Engineer: The target is a BMC domain-containing protein, with this sequence: MDAIGLIEVIGYVAAIEASDACLKSANVNIVRVDKVGAGIVTLTICGDVGAVKAALEAGEIAASRVGTLRTSHIIPRIHNEVTNALFKTKEPKVCEVSEDKEKNFEIFLSYTS

The starting nanobody is: QVQLVESGGGLVQAGGSLRLSCAASGFTFSDLSSYWYRQAPGKEREWVAAIAADTGEIRYADSVKGRFTISRDNAKNTVYLQMNSLKPEDTAVYYCNVLYRVEGYPSERYWGQGTQVTVSA

Folding the sequences together gives this model.
Amino acid sequence: MDAIGLIEVIGYVAAIEASDACLKSANVNIVRVDKVGAGIVTLTICGDVGAVKAALEAGEIAASRVGTLRTSHIIPRIHNEVTNALFKTKEPKVCEVSEDKEKNFEIFLSYTS
Amino acid sequence: QVQLVESGGGLVQAGGSLRLSCAASGFTFSDLSSYWYRQAPGKEREWVAAIAADTGEIRYADSVKGRFTISRDNAKNTVYLQMNSLKPEDTAVYYCNVLYRVEGYPSERYWGQGTQVTVSA
């Protein structure tokens, strides 16, 4: 069962800290990273609901330590139809657990450049 | 209705100890990550310690590591900050807060009113 987690921070340093904490703490993937203006960065992760909850906890603490966490979200048990509509892309494999944590971080860096 | 009430502050001599408490109503601490912050006169509010809800992971600011201990008593629905070897620079208003999250909604921080800690030389 796939869940979606979002964490919204201010600044690139906070986004790196939150991403690193999320990936190290649980078996989740970074789905996308959005620069939404005014220095705000939104990190979207996915995985099993328990993994996403654990990752968000770690990311929230990491971002809070540097003082720039705005908010976070979890959407557990997201339906495939909602996932398809939300992402407008290749639906059944939006979230596959990746063993390559380095690749997930590279995806993050590609979005922030 | 979410409420946090800090207690346990006071005046203490340098080298002394205090134990701060943060009692919650409207939620249980086992469900939400909890934080301690402090603000000294004329300074910005700074993070002191955190305890994660699910994993129980604990983190401290470098300035208090080894001297302060955060803990949680789920039976009393209370979070504590044990402060040992207090220094005058620990003088501040101490705040507890939680990052409250309901599935499908953005998270929000809820703050207590704060408790004064004063450490005399």

Analyst: All structures and binding effects here are computed, not measured.

Engineer: With each chain numbered sequentially, the first round changes the binder's glutamate 103 to aspartate, in CDR3. The starting design has no reliable pose, so its contacts are unknown. Is this beneficial, detrimental or neutral?

Analyst: Neutral, by prediction. Shortening the side chain while keeping its charge leaves the pose uncertain. The starting design remains the parent sequence, the best so far.

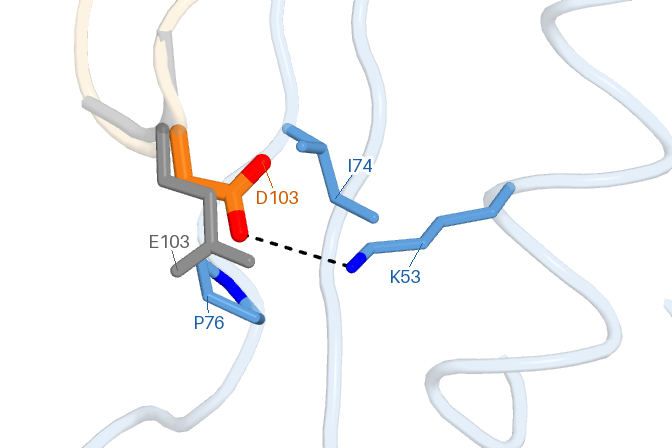
Glutamate 103 to aspartate, with the old side chain gray, the new one orange, and target Lys53, Ile74 and Pro76 blue. These views use one predicted model apiece and draw its polar contacts as dashes; the text goes by what most predictions agree on, which may be fewer bonds.

Engineer: After leucine 99 to isoleucine and arginine 109 to threonine, both in CDR3 and without known contacts, does the binder bind more or less avidly?

Analyst: Less avidly, the prediction suggests. There is still no dependable pose to explain why, and both mutations are dropped.

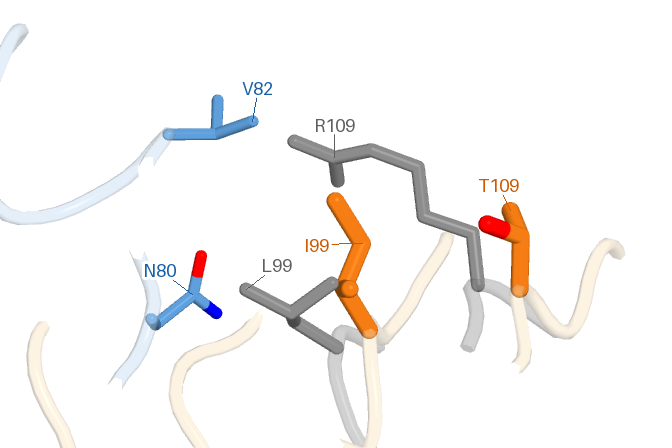
Leucine 99 to isoleucine and arginine 109 to threonine, with target Asn80 and Val82 and the old binder laid onto the new pose.

Engineer: Hypothetically, would glycine 104 to histidine, in the same unplaced loop, make binding worse or better?

Analyst: Neither, as modelled. Adding the ring does not settle the pose, and the parent sequence stays.

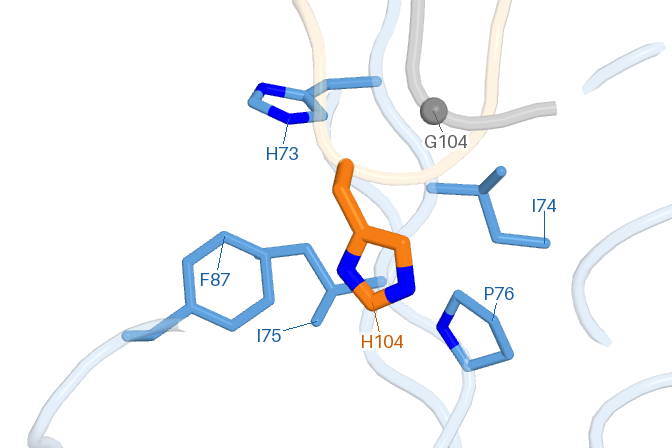
Glycine 104 to histidine, with target His73, Ile74, Ile75, Pro76 and Phe87.

Engineer: Next the binder takes glutamate 57 to isoleucine in CDR2, along with glutamate 103 to aspartate. Neither glutamate has a defined partner. Would you expect the hold to loosen?

Analyst: No, it is predicted to tighten, and both mutations enter the parent sequence. A credible pose appears. Binder Asp103 forms a salt bridge with target Lys53 and rests against Ile74 and Pro76, while binder Ile57 just grazes target Ile61. Asp103 alone makes no difference, which points to Ile57 or the combination. Removing an acid may ease the approach to the target helix carrying Glu57 and Glu60.

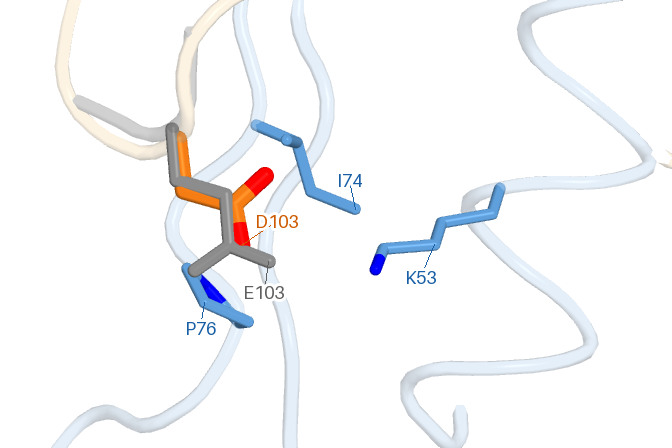
Glutamate 103 to aspartate, with target Lys53, Ile74 and Pro76.

Engineer: Binder Ser33 in CDR1 brushes target Glu57, and Ala52 in CDR2 sits against it. Gain, loss or no change from serine 33 to lysine with alanine 52 to asparagine?

Analyst: A large predicted loss, and the pose becomes uncertain again. Lysine might seem a good partner for glutamate, but both replacements are bigger and may crowd this spot. Their effects cannot be separated, and neither is kept.

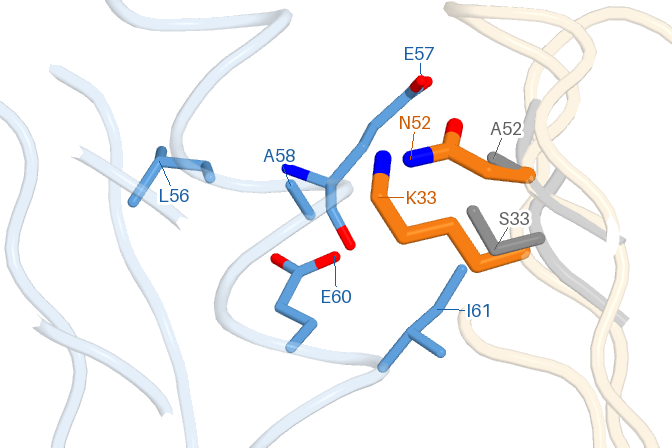
Serine 33 to lysine and alanine 52 to asparagine, laid onto the earlier pose, with target Leu56, Glu57, Ala58, Glu60 and Ile61.

Engineer: In CDR2, Asp54 hydrogen-bonds through its backbone to target Glu57 and lies against it, bringing like charges close. Would the aspartate 54 to tyrosine variant bind better or worse than the parent sequence?

Analyst: Better, in the prediction, so it is carried forward. Tyr54 keeps the backbone bond and lies against target Gly50 and Lys53. It probably helps by removing repulsion and covering helix surface that glycine leaves open. The gain comes even though binder Asp103 loses its salt bridge to target Lys53.

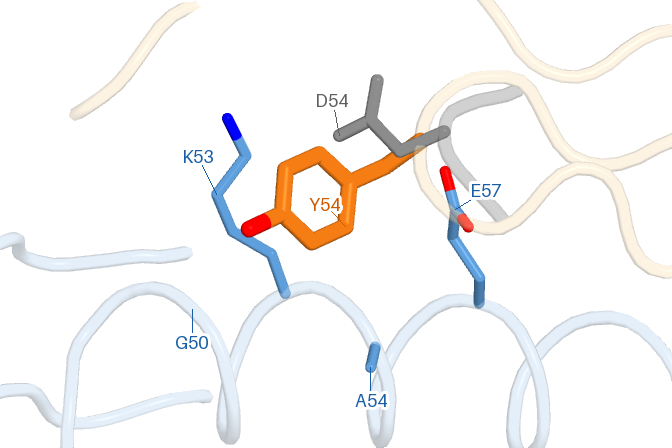
Aspartate 54 to tyrosine, with target Gly50, Lys53, Ala54 and Glu57.

Engineer: Pro106 in CDR3 rests on target His73. Which label fits proline 106 to alanine: beneficial, detrimental or neutral?

Analyst: Detrimental, as computed, so proline stays. Alanine only skims target Ser72 and His73. Binder Tyr54, Arg101 and Asp103 also lose their packing against target Gly50, His73 and Ile74, respectively. Proline's rigid ring likely both supplies contact and holds the loop in shape.

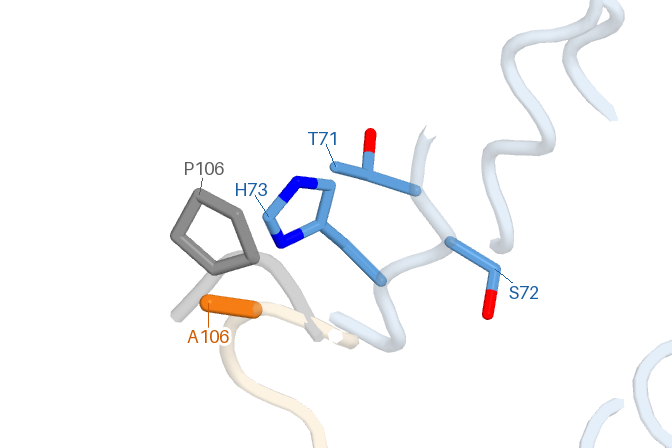
Proline 106 to alanine, with target Thr71, Ser72 and His73.

Engineer: Binder Tyr54 covers target Gly50 and Lys53 and bonds to Glu57, while binder Leu99 nestles against target Glu60 and Leu69. After tyrosine 54 to asparagine and leucine 99 to tyrosine, is binding more or less avid?

Analyst: Far less avid, by prediction, with no trustworthy pose left. Asparagine may give up the ring's packing, and tyrosine may be too large at 99, but either could dominate. The parent sequence stands.

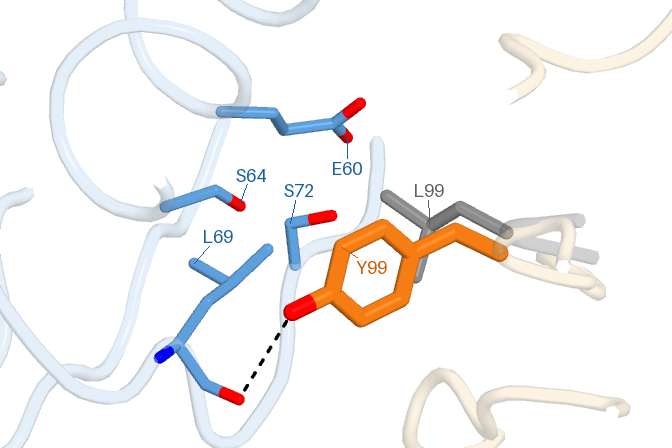
Leucine 99 to tyrosine, with target Glu60, Ser64, Leu69 and Ser72.

Engineer: The backbone of binder Gly104 hydrogen-bonds to target His73 and to the backbone of Ile74. Glu108, also in CDR3, has no lasting contact. Would glycine 104 to histidine with glutamate 108 to arginine make binding worse or better?

Analyst: Better, as modelled, and both are kept. His104 retains the Ile74 bond, loses the one to His73, and leans on target Ile75 and Pro76. Binder Arg101 also gains contact with target Leu56. Arg108 finds no steady partner, though its charge may suit the acidic helix from a distance. Histidine, neutral in the starting design, may help once the loop is seated, but neither mutation can take sole credit.

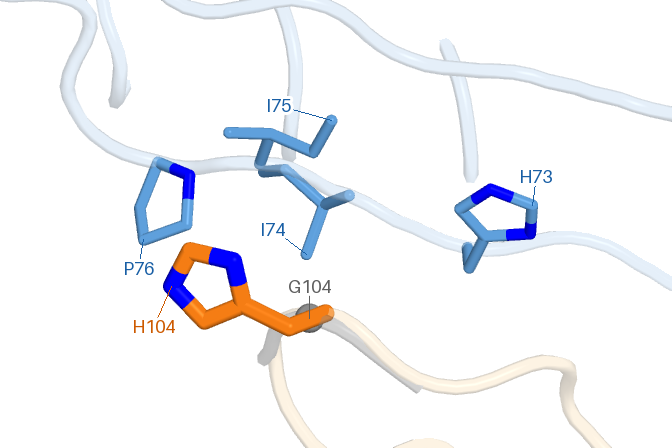
Glycine 104 to histidine, with target His73, Ile74, Ile75 and Pro76.

Engineer: Ala50 in CDR2 meets target Ile61, and Tyr105 in CDR3 lightly touches target Ser72 and His73. Would you expect alanine 50 to serine with tyrosine 105 to tryptophan to loosen the hold?

Analyst: Yes, the predicted hold loosens, and the pair is discarded. Both positions keep the same contacts, so these do not explain it. One possibility is that a polar hydroxyl suits the hydrophobic Ile61 poorly.

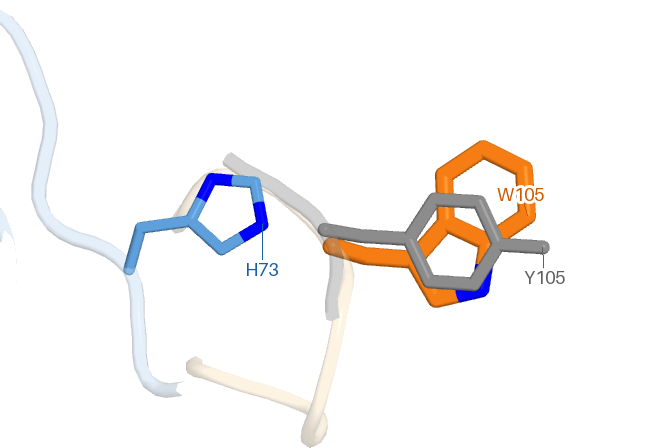
Tyrosine 105 to tryptophan, with target His73.

Engineer: Binder Ala52 sits against target Glu57. Gain, loss or no change from alanine 52 to isoleucine?

Analyst: A large computed loss, and the binder can no longer be placed reliably. There is probably room for a methyl group but not a branched side chain, which also fits the earlier variant carrying asparagine here. Alanine stays.

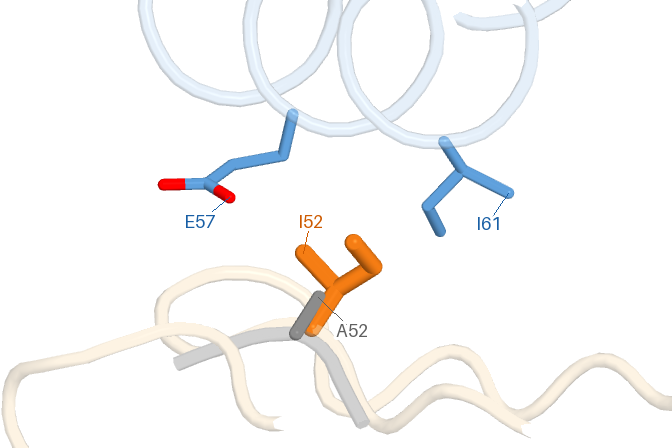
Alanine 52 to isoleucine, with target Glu57 and Ile61.

Engineer: Binder Ala53 bonds through its backbone to target Glu57. Binder Arg101 lies along target Leu56, Ser72 and His73 and forms a salt bridge with Glu60. Would alanine 53 to asparagine with arginine 101 to tryptophan bind better or worse than the parent sequence?

Analyst: Far worse, by prediction, so neither is adopted. Asn53 keeps the backbone bond. Trp101 contacts target Leu56, Ser72 and Ile74 but cannot make the salt bridge, and binder Arg109 loses its hydrogen bond to target Ser64. Losing these polar links is a plausible cause, though the round does not isolate either mutation.

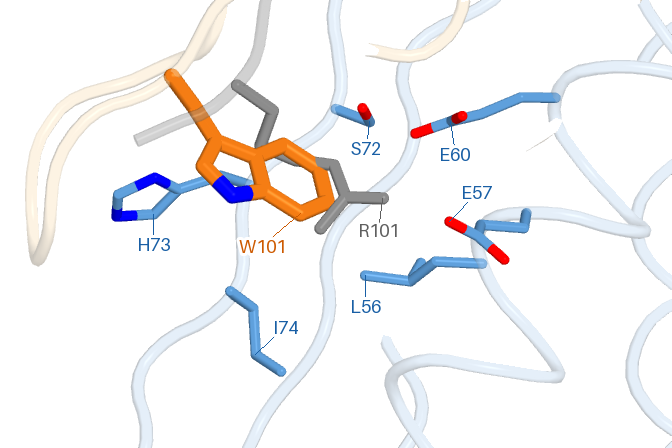
Arginine 101 to tryptophan, with target Leu56, Glu57, Glu60, Ser72, His73 and Ile74.

Engineer: Take alanine 53 to tyrosine alone, where the binder's backbone bonds to target Glu57. Beneficial, detrimental or neutral?

Analyst: Neutral in the prediction, leaving the parent sequence as it is. The backbone bond persists and the ring adds no contact, so it probably points away from the target.

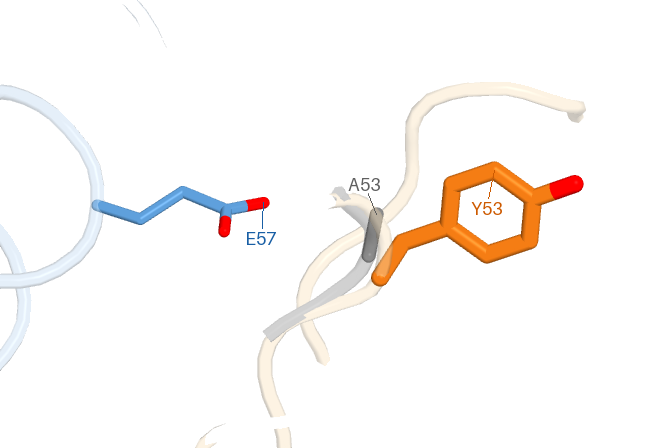
Alanine 53 to tyrosine, with target Glu57.

Engineer: Binder Ala50 touches target Ile61, while binder His104 pairs backbones with target Ile74 and leans on Ile75 and Pro76. After alanine 50 to methionine and histidine 104 to isoleucine, does it bind more or less avidly?

Analyst: Much less avidly, as modelled, and without a convincing pose. Methionine may overfill the space beside Ile61, or the branched isoleucine may disturb the backbone pairing. Both are dropped.

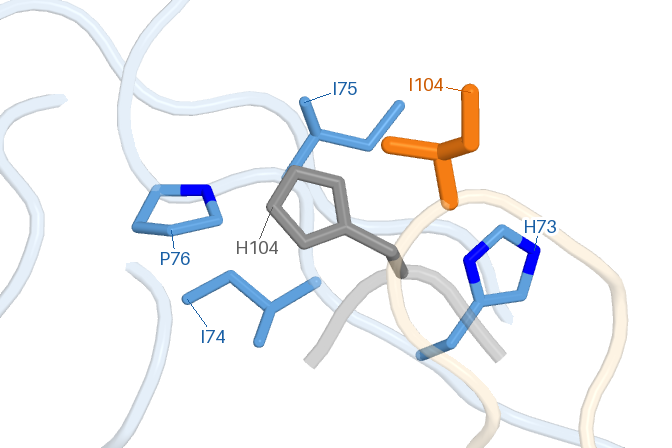
Histidine 104 to isoleucine, with target His73, Ile74, Ile75 and Pro76.

Engineer: Binder Leu99 lies against target Glu60 and Leu69. Hypothetically, would leucine 99 to lysine make binding worse or better?

Analyst: Far worse, the prediction says, so leucine stays. Lysine keeps both contacts, adding a salt bridge to Glu60 and a hydrogen bond to target Ser72, and binder Val102 now reaches target Lys53, Leu56 and Ser72. But binder Arg101 loses its own Glu60 bridge and its Leu56 contact, and binder Tyr54 leaves target Gly50. Lysine seems to displace an existing charge partner, and burying its charge is probably costly.

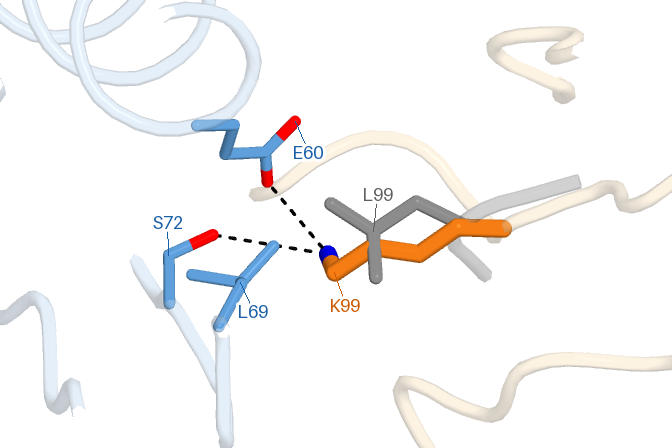
Leucine 99 to lysine, with target Glu60, Leu69 and Ser72.

Engineer: Binder Ala53 engages target Glu57 only through its backbone. Would you expect alanine 53 to glycine to loosen the hold?

Analyst: No, the computed hold tightens, and glycine joins the parent sequence. The same bond remains, so the contacts offer no explanation. Glycine may let this part of CDR2 adopt its bound shape with less strain.

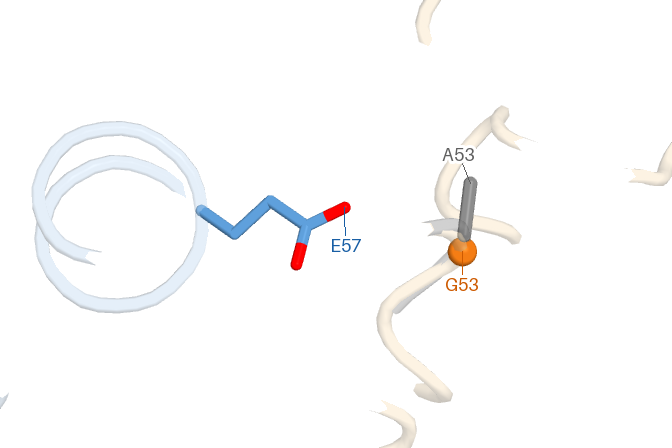
Alanine 53 to glycine, with target Glu57.

Engineer: Binder Gly53 now makes that bond to target Glu57. Gain, loss or no change from glycine 53 to leucine?

Analyst: A predicted loss, so glycine remains. Leu53 loses the bond and only grazes Glu57, although binder Tyr54 gains packing there. Since tyrosine does about as well as alanine at 53, bulk alone is an unlikely cause. Losing glycine's backbone freedom fits better.

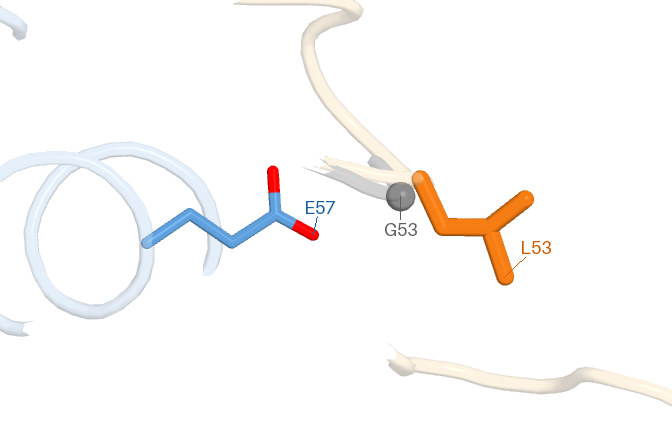
Glycine 53 to leucine, with target Glu57 and the old binder laid onto the new pose.

Engineer: Binder Ser33 brushes target Glu57. Ser107 in CDR3 sits against target Ser72 and hydrogen-bonds to it and Thr71 through both backbone and side chain. Would serine 33 to glycine with serine 107 to isoleucine bind better or worse than the parent sequence?

Analyst: Far worse, as computed, and neither is kept. The binder shifts, with Ile107 landing on target Arg65 and Val66 and the Gly33 backbone bonding to target Glu17. Binder Leu99 leaves target Glu60 and Leu69, and binder Arg101 leaves target His73. Losing the Ser107 hydroxyl plausibly unfastens CDR3 from the target strand, though Gly33 may contribute.

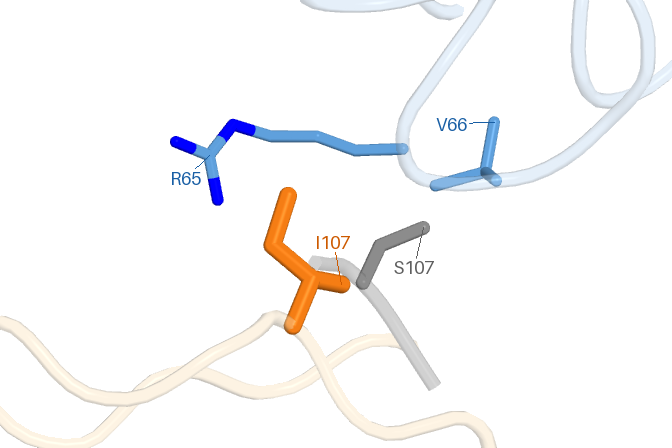
Serine 107 to isoleucine, with target Arg65 and Val66 and the old binder laid onto the new pose.

Engineer: Arg59 in CDR2 rests on target Ile61. Is arginine 59 to valine beneficial, detrimental or neutral?

Analyst: Detrimental, by prediction, so arginine stays. Valine still touches Ile61, leaving the cause unclear. Arginine's longer reach or its positive charge near the acidic helix may matter.

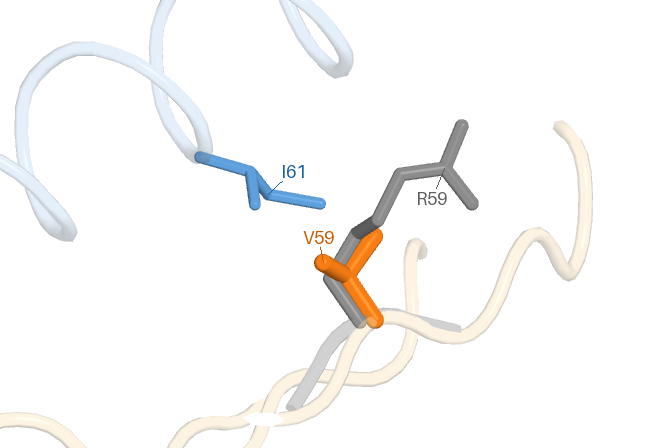
Arginine 59 to valine, with target Ile61.

Engineer: Which design comes out best overall?

Analyst: The best predicted binder is: QVQLVESGGGLVQAGGSLRLSCAASGFTFSDLSSYWYRQAPGKEREWVAAIAGYTGIIRYADSVKGRFTISRDNAKNTVYLQMNSLKPEDTAVYYCNVLYRVDHYPSRRYWGQGTQVTVSA

It carries alanine 53 to glycine, aspartate 54 to tyrosine, glutamate 57 to isoleucine, glutamate 103 to aspartate, glycine 104 to histidine and glutamate 108 to arginine. It is expected to bind far better than the starting design, and its interface is modelled with confidence.

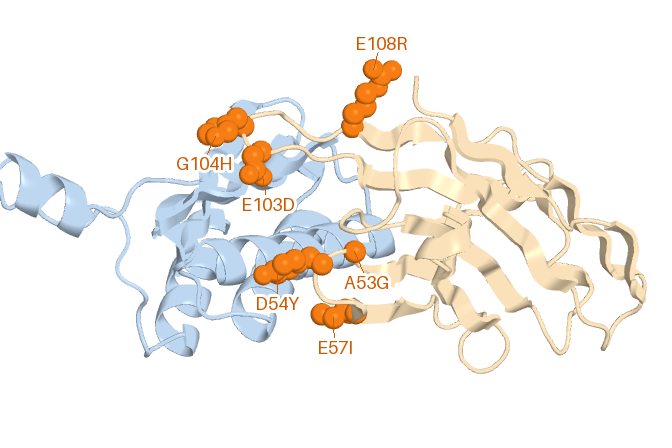
The whole final complex, with the target pale blue, the binder pale orange and side chains that differ from the start as orange spheres.

Engineer: What does this target want from a binder?

Analyst: The predictions favor gripping a helix and the strand beside it. On the helix, target Glu57 takes backbone hydrogen bonds from binder Gly53, Tyr54 and Thr55. That arrangement prefers a small residue at 52, glycine at 53 and an aromatic ring over an acid at 54. Binder Tyr35, Ala50 and Arg59 surround target Ile61, framework Trp47 covers target Ser64 and Arg65, and binder Arg109 bonds to Ser64. Target Glu60 is best served by a hydrophobic leucine at binder position 99 and a salt-bridging arginine at 101.

Along the strand, the predictions favor a small hydrogen-bonding serine at binder position 107 for target Thr71 and Ser72, a rigid proline at 106 against target His73, and a histidine at 104 that pairs with the backbone of target Ile74 and reaches Pro76.

They argue against CDR2 acids near target Glu57, bulk at binder position 52 and possibly 50, and a competing positive charge at 99. New contacts appear to be a poor trade when they cost the Arg101 salt bridge or the Ser107 hydrogen bonds.